# Substitutions in an antibody Fv modelled against a bacterial DUF6916 domain-containing protein

The target was a bacterial DUF6916 domain-containing protein.

Target sequence: MLEKVEKAMFEPHLGELFQLGSDDAALLQVKLVEVNSLGSKPQENELREPFSLVFKDEQEESLPQGIYALNHEKLGQLDIFLVPIGPAREDGFLYEAVFA

Starting Fv, with VH and VL each numbered sequentially: VH: QVQLVQSGGEVKKPGASVKVSCKASGYTLTQHFLSWVRQAPGQGLEWMGWILAVMGMTNYEQKFQGRVTMTTDTSTGTAYMELRSLTSDDTAVYYCARISLRRPRRRGSQALDVWGQGTTVTVSS VL: DIQLTQSPDSLAVSLGERATINCKSSQSILREALGKDQLAWYQQKPGQPPKLLIYWASYRQSGVPDRFSGSGSGTDFTLTISSLQAEDVAVYYCQQYLNYRYTFGGGTKVDIK

Folding the sequences together gives this model.
Amino acid sequence: MLEKVEKAMFEPHLGELFQLGSDDAALLQVKLVEVNSLGSKPQENELREPFSLVFKDEQEESLPQGIYALNHEKLGQLDIFLVPIGPAREDGFLYEAVFA
Amino acid sequence: QVQLVQSGGEVKKPGASVKVSCKASGYTLTQHFLSWVRQAPGQGLEWMGWILAVMGMTNYEQKFQGRVTMTTDTSTGTAYMELRSLTSDDTAVYYCARISLRRPRRRGSQALDVWGQGTTVTVSS
Amino acid sequence: DIQLTQSPDSLAVSLGERATINCKSSQSILREALGKDQLAWYQQKPGQPPKLLIYWASYRQSGVPDRFSGSGSGTDFTLTISSLQAEDVAVYYCQQYLNYRYTFGGGTKVDIK
């Protein structure tokens, strides 16, 4: 599942809203604000380019690290490991999902 | 209390492999990034890679790609780093270190906030 | 990759005096969305693992004495020990963690003069 997800799938959706949920939690809306490369190119094996997604919530920090269901109208549902990384420079709070 | 406790020192011959263990207590090992860092005698610190076991992800430094394997045993809360095809240049102290994550009402970064005590690996003929 | 250069390689300072250690990165390590430089400082005493002192260039880790402070931005960073104590004799390393890839400086040995 995660091995098939690539950076290029998310780049067209910068600035778009995604929904986060857990088994027991209501959905939270977040905005995709960064798609980052975590390496210059795929490693010698056939693995994808490592990358991260940064999401912004306009609210105060409310999510601990953990696995969440990420939903998008066009991309469908994906389980991600989400890390709270800090308050945004402006308003809101930032979370990051790493794909390596 | 968060702790990382590593296996004892080892002496190996060139061409062998070594597998160092790192037992975590006070937190759920598989749901946190764990780095491995080594330090050759009289030298500085060298990052080897990290593992996030819950997602089946690893990220190895290029120098070690193909020679290193990082794994965890969920049932014991123990991480492992295996380094193969050893040479004398691999003589070092090997550390596991937790990548810091933010908690509510606390500051945090992706720095290495908790370190194991180190495992000395000596590679000699 | 991002290289870190520490200076000086070693430093001798009288008890109670100020020690200053510099770290220069080969490129910016600022995380723009956070507005934070992704730089840490570690203290390592002989026979011990490194201990985290500073993160985000200037934020002290819990339990670290006030005499340790970090400053700088962009590519130039400084660790200052405002009043050197005997227990501060150690090697100090800077480290960048931008993009979950880690690079350490070469270290600076601090001794009592």
């Amino acid at each position: 599942m995660l091995e098939k997800v690539e950076k290029a799938m998310f780049e067209p959706h910068l600035g778009e809203l995604f929904q986060l949920g857990s088994d027991d939690a209501a959905l939270l809306q977040v905005k995709l604000v960064e798609v980052n490369s975590l390496g210059s190119k795929p490693q010698e094996n056939e693995l994808r380019e490592p990358f991260s997604l940064v999401f912004k919530d306009e609210q105060e920090e409310s999510l601990p690290q953990g696995i969440y269901a990420l939903n998008h109208e066009k991309l469908g549902q994906l389980d991600i490991f989400l890390v709270p990384i800090g308050p945004a420079r402006e308003d809101g709070f930032l979370y990051e999902a790493v794909f390596a | 209390q968060v702790q990382l406790v590593q296996s004892g020192g080892e002496v190996k011959k060139p061409g062998a492999s070594v597998k160092v263990s790192c037992k975590a207590s006070g937190y759920t090992l598989t749901q946190h990034f764990l780095s491995w860092v080594r330090q050759a005698p009289g030298q500085g610190l060298e990052w080897m890679g990290w593992i996030l076991a819950v997602m089946g992800m690893t990220n190895y430094e290029q120098k070690f790609q193909g020679r290193v394997t990082m794994t965890t045993d969920t049932s014991t809360g123990t991480a492992y780093m295996e380094l193969r095809s050893l040479t004398s240049d691999d003589t070092a102290v090997y550390y596991c270190a937790r990548i810091s994550l933010r908690r509510p009402r606390r500051r945090g970064s992706q720095a290495l906030d908790v370190w194991g005590q180190g495992t000395t690996v000596t590679v000699s003929s | 990759d991002i290289q870190l250069t520490q200076s000086p390689d070693s430093l001798a300072v009288s008890l109670g005096e100020r020690a200053t250690i510099n770290c220069k990165s080969s490129q910016s390590i600022l995380r723009e969305a956070l507005g934070k430089d992704q730089l840490a400082w570690y203290q390592q005493k002989p026979g011990q693992p490194p201990k985290l002192l500073i993160y985000w260039a200037s934020y002290r880790q819990s339990g670290v004495p006030d005499r340790f402070s970090g400053s700088g931005s962009g590519t130039d960073f400084t660790l200052t020990i405002s009043s050197l104590q005997a227990e501060d004799v150690a090697v100090y390393y800077c480290q960048q963690y931008l993009n979950y890839r880690y690079t350490f400086g070469g270290g600076t040995k601090v001794d009592i003069k």

All structures and effects on binding were computed, and none was measured.

## 1. VH M55L/VL R31H

VH M55, in CDR-H2, packed against target L2, I67, I80 and F81, while VL R31, in CDR-L1, formed a salt bridge with target E96. Predicted affinity fell, and the starting design remained the incumbent. Leucine reached only target L2 and I67, and histidine grazed target E34, V54 and I85. Shorter reach at either position may have contributed.

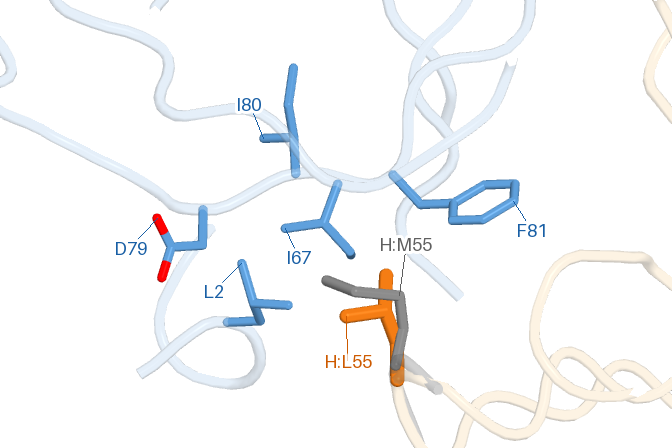
VH M55L beside target L2, I67, I80 and F81, with the old side chain gray, the new one orange and target residues blue. These views use one predicted model apiece and draw its polar contacts as dashes; the text counts only contacts that most of the models share.

## 2. VH G108S

VH G108, in CDR-H3, had no stable contact with the target. Predicted affinity was essentially unchanged, and the incumbent stayed. Serine only brushed target P84 and I85, apparently adding little, while VH L101 lost contact with target V83.

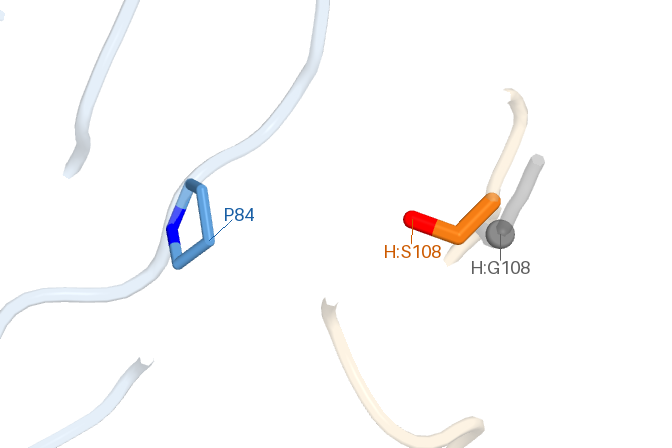
VH G108S near target P84.

## 3. VH R102G/VL Y100W

VH R102, in CDR-H3, lay against target E61, P84 and F93 and formed a salt bridge with E61. VL Y100, in CDR-L3, contacted target E96 and V98 and hydrogen-bonded to E96. Predicted affinity rose, making this mutant the incumbent.

Glycine gave up the arginine's side-chain contacts but formed a backbone-to-backbone hydrogen bond with target P84. Tryptophan retained the tyrosine's interactions and extended to target L38, and VL R31 gained a salt bridge with target E34. A closer backbone approach, a larger aromatic surface or both could account for the rise.

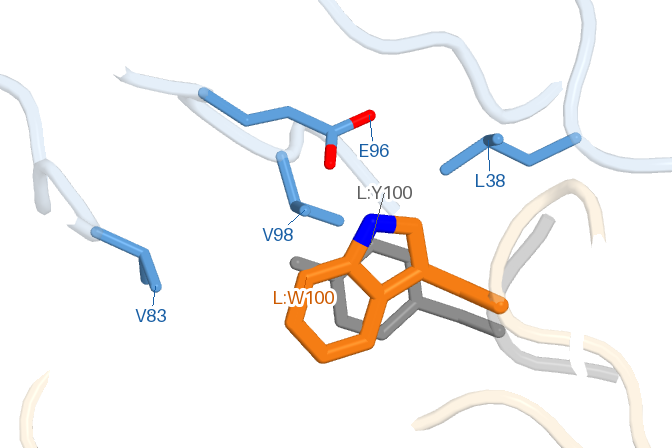
VL Y100W among target L38, V83, E96 and V98.

## 4. VH G102N/VL L34V

VH G102 was bonded to the backbone of target P84, and VL L34, in CDR-L1, covered target I85, G86 and L94. Predicted affinity held level, so neither substitution was kept. Asparagine packed against target V83 and P84 and made a backbone hydrogen bond to target Q65. Valine fell short of target L94, and VL R31 lost its bridge to target E34. These gains and losses may have balanced.

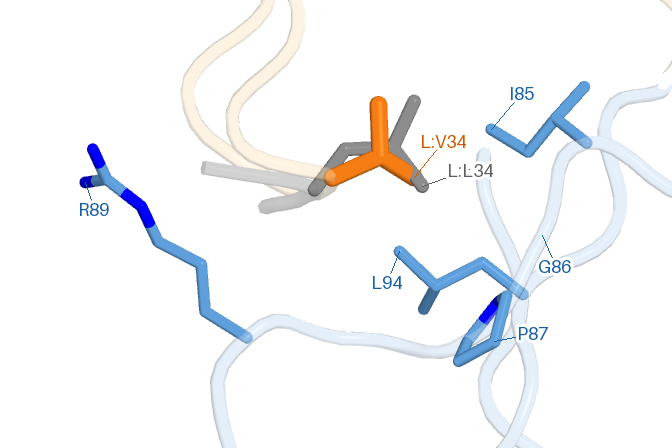
VL L34V beside target I85, G86 and L94.

## 5. VH V54I

VH V54, in CDR-H2, rested on target F81. The mutant matched the incumbent in predicted affinity and was not retained. Isoleucine also reached target I67, but the extra methyl group evidently buried too little surface to matter.

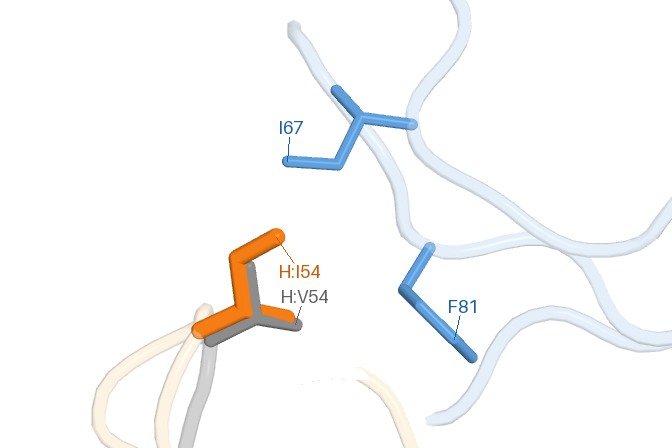
VH V54I with target I67 and F81.

## 6. VH F33L/VH N59I/VL R31D

VH F33, in CDR-H1, packed against target F81 and V98, and VH N59, in CDR-H2, skimmed target L38. VL R31 formed salt bridges with target E34 and E96. Predicted affinity was lower, and the incumbent stood.

Leucine made no lasting contact, whereas isoleucine settled against target L38, P50 and A100. Aspartate lost the salt bridges and placed a negative charge near target E34. Repulsion and the missing aromatic ring were both plausible causes.

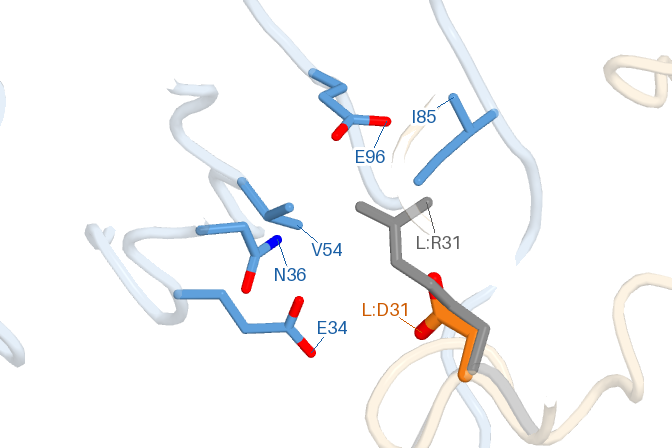
VL R31D near target E34, N36 and E96.

## 7. VH L52K

VH L52, in CDR-H2, packed against target F81. Predicted affinity fell sharply, and the substitution was discarded. Lysine still touched target F81 and hydrogen-bonded to the backbone of target V98, while VH M55 lost target I67. The new bond probably could not repay the cost of stripping water from a charged group in this hydrophobic patch.

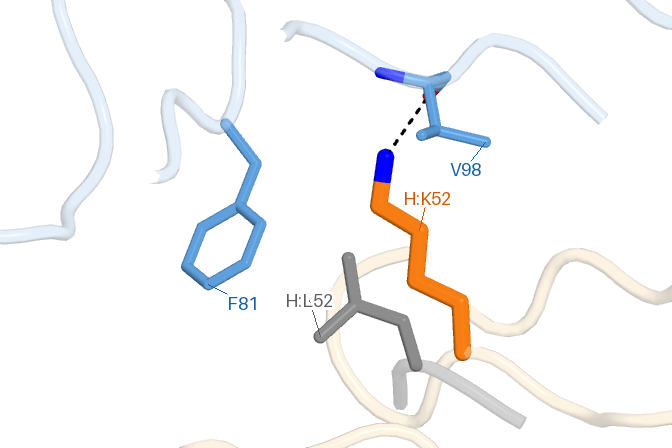
VH L52K with target F81 and V98.

## 8. VL L30I/VL R31H/VL L34A

In CDR-L1, VL L30 grazed target R89, VL R31 bridged to target E34 and E96, and VL L34 covered target I85, G86 and L94. Predicted affinity hardly moved, leaving the incumbent in place.

Isoleucine remained peripheral, histidine packed against target V54, and alanine only brushed target P87, A88, R89 and L94. VL E32 gained a backbone hydrogen bond to target R89. The arginine's salt bridges and the leucine's packing thus appeared replaceable, at least in this combination.

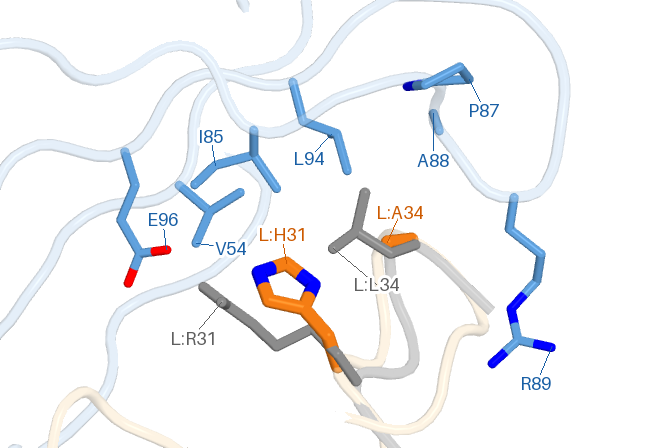
VL R31H and VL L34A with target V54, I85, R89, L94 and E96.

## 9. VH M57D/VH P104A/VL N99Y

VH M57, in CDR-H2, lay along target V98, F99 and A100. VH P104, in CDR-H3, contacted target P64, and VL N99, in CDR-L3, contacted target L38. Predicted affinity was comparable to that of the incumbent, which was kept.

Aspartate and alanine made only glancing contact with target A100 and F93, respectively, and tyrosine packed against target N36. VH M55 also lost target I80 and F81. The contacts did not explain why so much lost packing was tolerated.

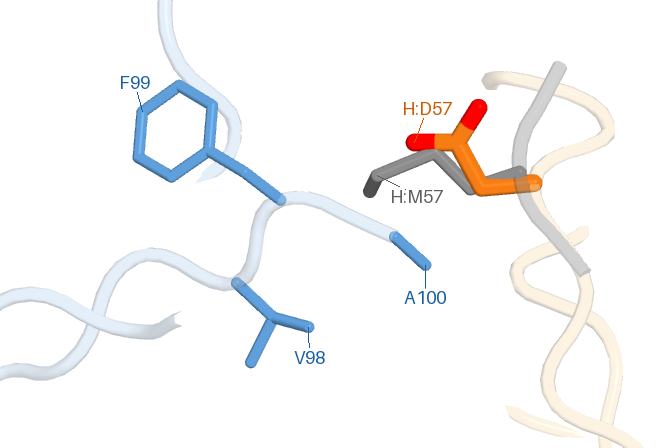
VH M57D beside target V98, F99 and A100.

## 10. VL E32D

VL E32, in CDR-L1, formed a salt bridge with target R89. No appreciable change in predicted affinity followed, and glutamate was retained. The shorter aspartate scarcely reached target R89, suggesting that the bridge to this loop residue contributed little.

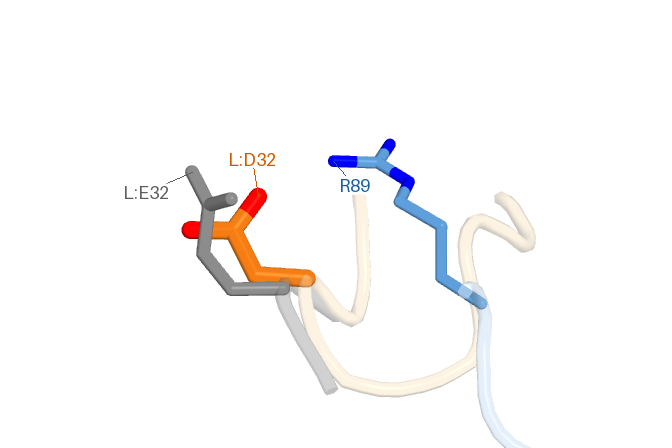
VL E32D near target R89.

## 11. VH L101T

VH L101, in CDR-H3, packed against target Q65 and V83. Predicted affinity was higher, and the mutant became the incumbent. Threonine kept the contact with target V83 and formed a hydrogen bond to target Q65. With both a methyl and a hydroxyl group, it probably suited this pair of nonpolar and polar neighbors better than leucine did.

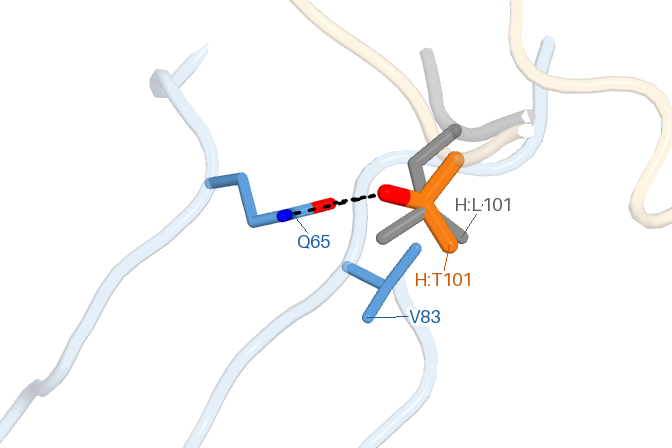
VH L101T with target Q65 and V83.

## 12. VH L52F/VH Q110N/VL E32D

VH L52 rested on target F81, VH Q110 in CDR-H3 grazed target E96, and VL E32 paired with target R89. The combination lowered predicted affinity and was set aside.

Phenylalanine stayed on target F81, asparagine had no stable contact, and aspartate this time preserved the salt bridge. VH F33 lost contact with target V83, although contacts appeared at target N36, L38 and P42. Since VL E32D alone had been neutral, the VH substitutions were the likelier cause, perhaps through crowding by the new ring.

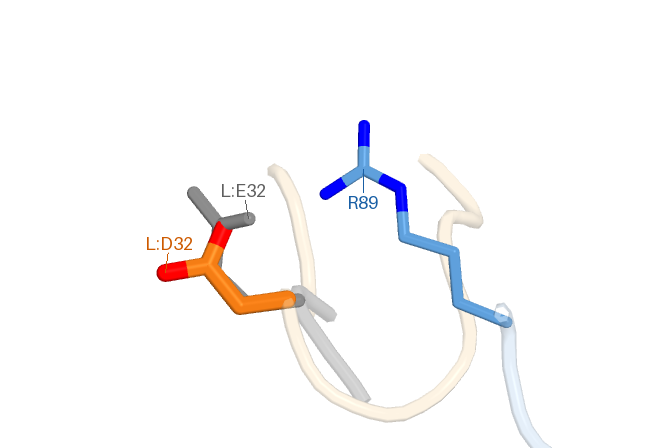
VL E32D with target R89.

## 13. VH V54I

This substitution was repeated with VH T101 present, where VH V54 still rested on target F81. Predicted affinity was again about the same, and valine stayed. Isoleucine added target I67 as before, while VH W50 lost target A100. The position seemed to accept either branched side chain.

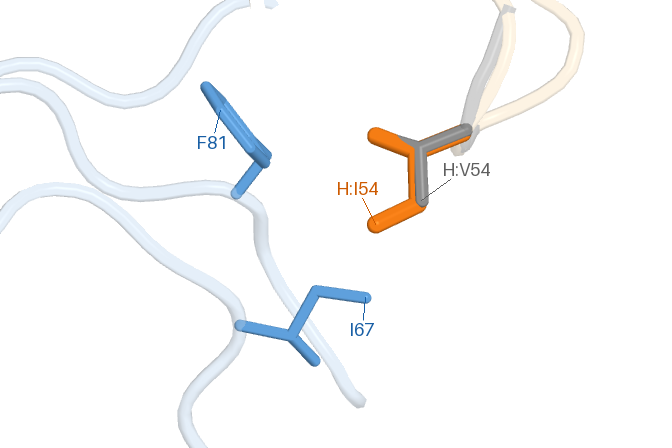
VH V54I beside target I67 and F81.

## 14. VH T101L/VL L34I/VL W100F

VH T101 hydrogen-bonded to target Q65 and touched target V83, and VL L34 covered target I85, G86 and L94. VL W100 spanned target L38, E96 and V98, with a hydrogen bond to E96. Predicted affinity was much lower, so the incumbent was unchanged.

Leucine restored packing against target Q65 but lost the hydrogen bond, and isoleucine held only target I85. Phenylalanine, which has no side-chain donor, kept only target V98, although VH Q110 gained a hydrogen bond to target E96. Mutant 11 implicated the loss of threonine, and the reduced VL contacts may have compounded it.

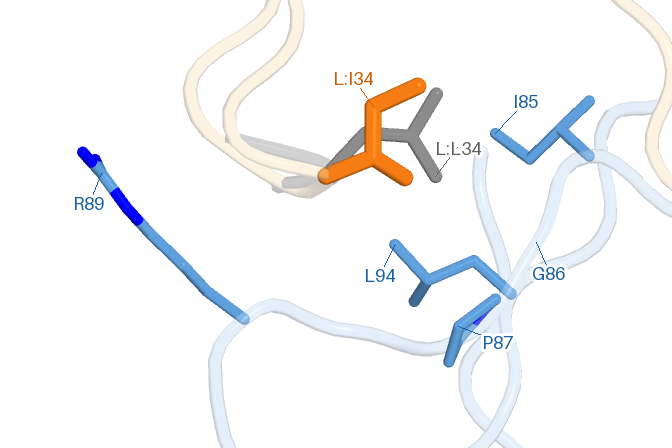
VL L34I near target I85, G86 and L94.

## 15. VH V54P/VL R31D/VL L34P

VH V54 contacted target F81, VL R31 bridged to target E34 and E96, and VL L34 lay over target I85, G86 and L94. Predicted affinity dropped, and none of the substitutions was carried forward.

VH P54 kept target F81, but VL P34 retained only target L94. VH F33 lost target F81, and VH M55 lost target I80. As in mutant 6, aspartate sat near target E34, making repulsion a likely factor, although the prolines may also have strained their loops.

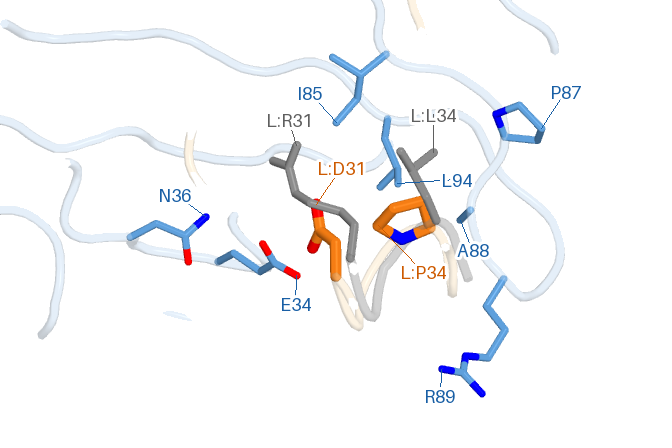
VL L34P and VL R31D with target E34, I85 and L94.

## 16. VH G56D

VH G56, in CDR-H2, made no persistent contact with the target. Predicted affinity stayed level, and the incumbent was kept. Aspartate also remained clear of the target, presumably leaving its charge in solvent.

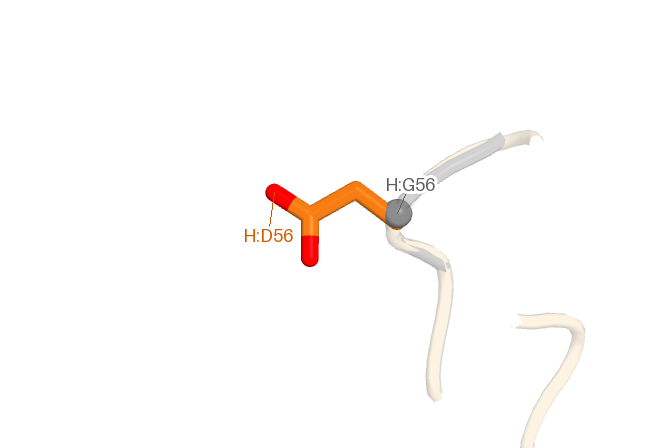
VH G56D, with no target residue close enough to be drawn.

## 17. VH S100A/VH R106G/VH S109G

VH S100, R106 and S109, all in CDR-H3, had no stable target contacts. Predicted affinity rose, and this mutant replaced the incumbent.

VH A100 and G109 stayed clear of the target, and VH G106 brushed target P84, I85, G86 and F93. VH R105 gained packing against target P87, as did VL W100 against target V83, while VH W50 lost target A100. Less bulk and more flexibility may have let the loop settle closer, but no single substitution could be credited.

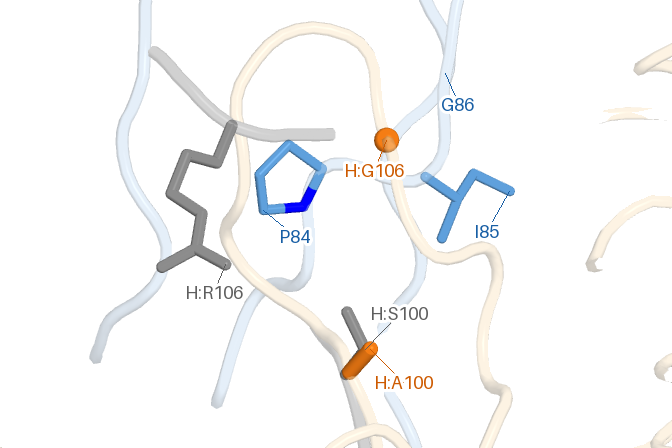
VH R106G and VH S100A near target P84, I85 and G86, with the old binder laid onto the new pose.

## 18. VH F33E/VH G102V/VL R31Y

In the incumbent, VH F33 packed against target F81 and V83, VH G102 made a backbone hydrogen bond to target Q65, and VL R31 paired with target E96. Predicted affinity fell steeply, and the mutant was dropped.

Glutamate only grazed target Q65, F81 and V83. Valine exchanged the hydrogen bond for packing against target P84 and I85, and tyrosine contacted target E34 and I85, hydrogen-bonding to E34. VH T101 lost target V83, and VH R105 lost target E61 and P87. A charge beside the hydrophobic patch and displacement of CDR-H3 were both plausible causes.

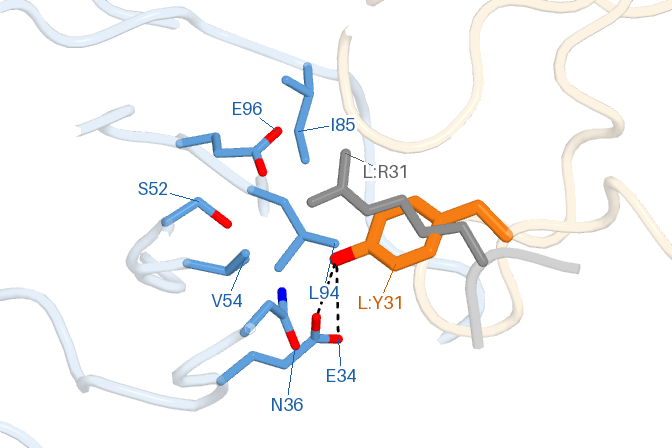
VL R31Y near target E34, I85 and E96.

## Final design and target preferences

Mutant 17 was the best design overall, with a confidently modelled interface and much higher predicted affinity than the starting Fv. It carried VH S100A/L101T/R102G/R106G/S109G and VL Y100W.

Final sequence: VH: QVQLVQSGGEVKKPGASVKVSCKASGYTLTQHFLSWVRQAPGQGLEWMGWILAVMGMTNYEQKFQGRVTMTTDTSTGTAYMELRSLTSDDTAVYYCARIATGRPRGRGGQALDVWGQGTTVTVSS VL: DIQLTQSPDSLAVSLGERATINCKSSQSILREALGKDQLAWYQQKPGQPPKLLIYWASYRQSGVPDRFSGSGSGTDFTLTISSLQAEDVAVYYCQQYLNWRYTFGGGTKVDIK

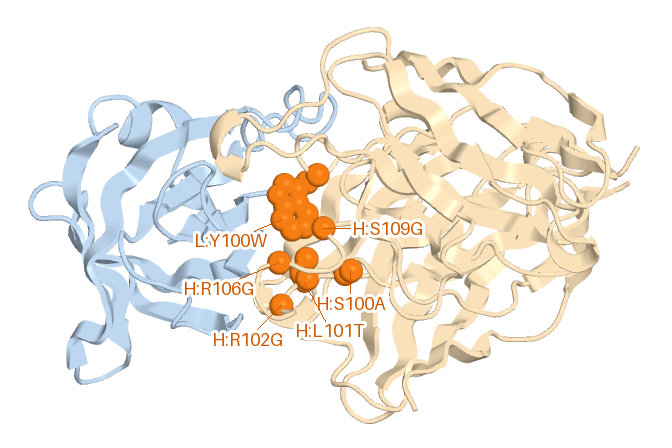
The final complex, with the target pale blue, the binder pale orange and side chains that differ from the start shown as orange spheres.

The predictions favored nonpolar coverage of the target strands around I67, F81, V83 and V98, supplied by VH F33, W50, L52, V54, M55 and M57. Within that patch, they favored leucine at VH 52 and accepted valine or isoleucine at VH 54. They also favored threonine at VH 101, which both bonded to target Q65 and packed against target V83. As parts of combinations, they favored small CDR-H3 residues, including glycine at VH 102, 106 and 109, and tryptophan at VL 100, a large ring able to hydrogen-bond to target E96.

The predictions most clearly disfavored lysine at VH 52. Mutants that replaced VH F33 or put aspartate at VL 31, near target E34, also had lower predicted affinity, although those substitutions were never tested alone. The CDR-L1 salt bridges and VL L34 packing appeared more dispensable. Overall, the models favored keeping charge away from target F81 and acidic side chains away from target E34, while meeting target Q65 and E96 with hydrogen-bonding groups.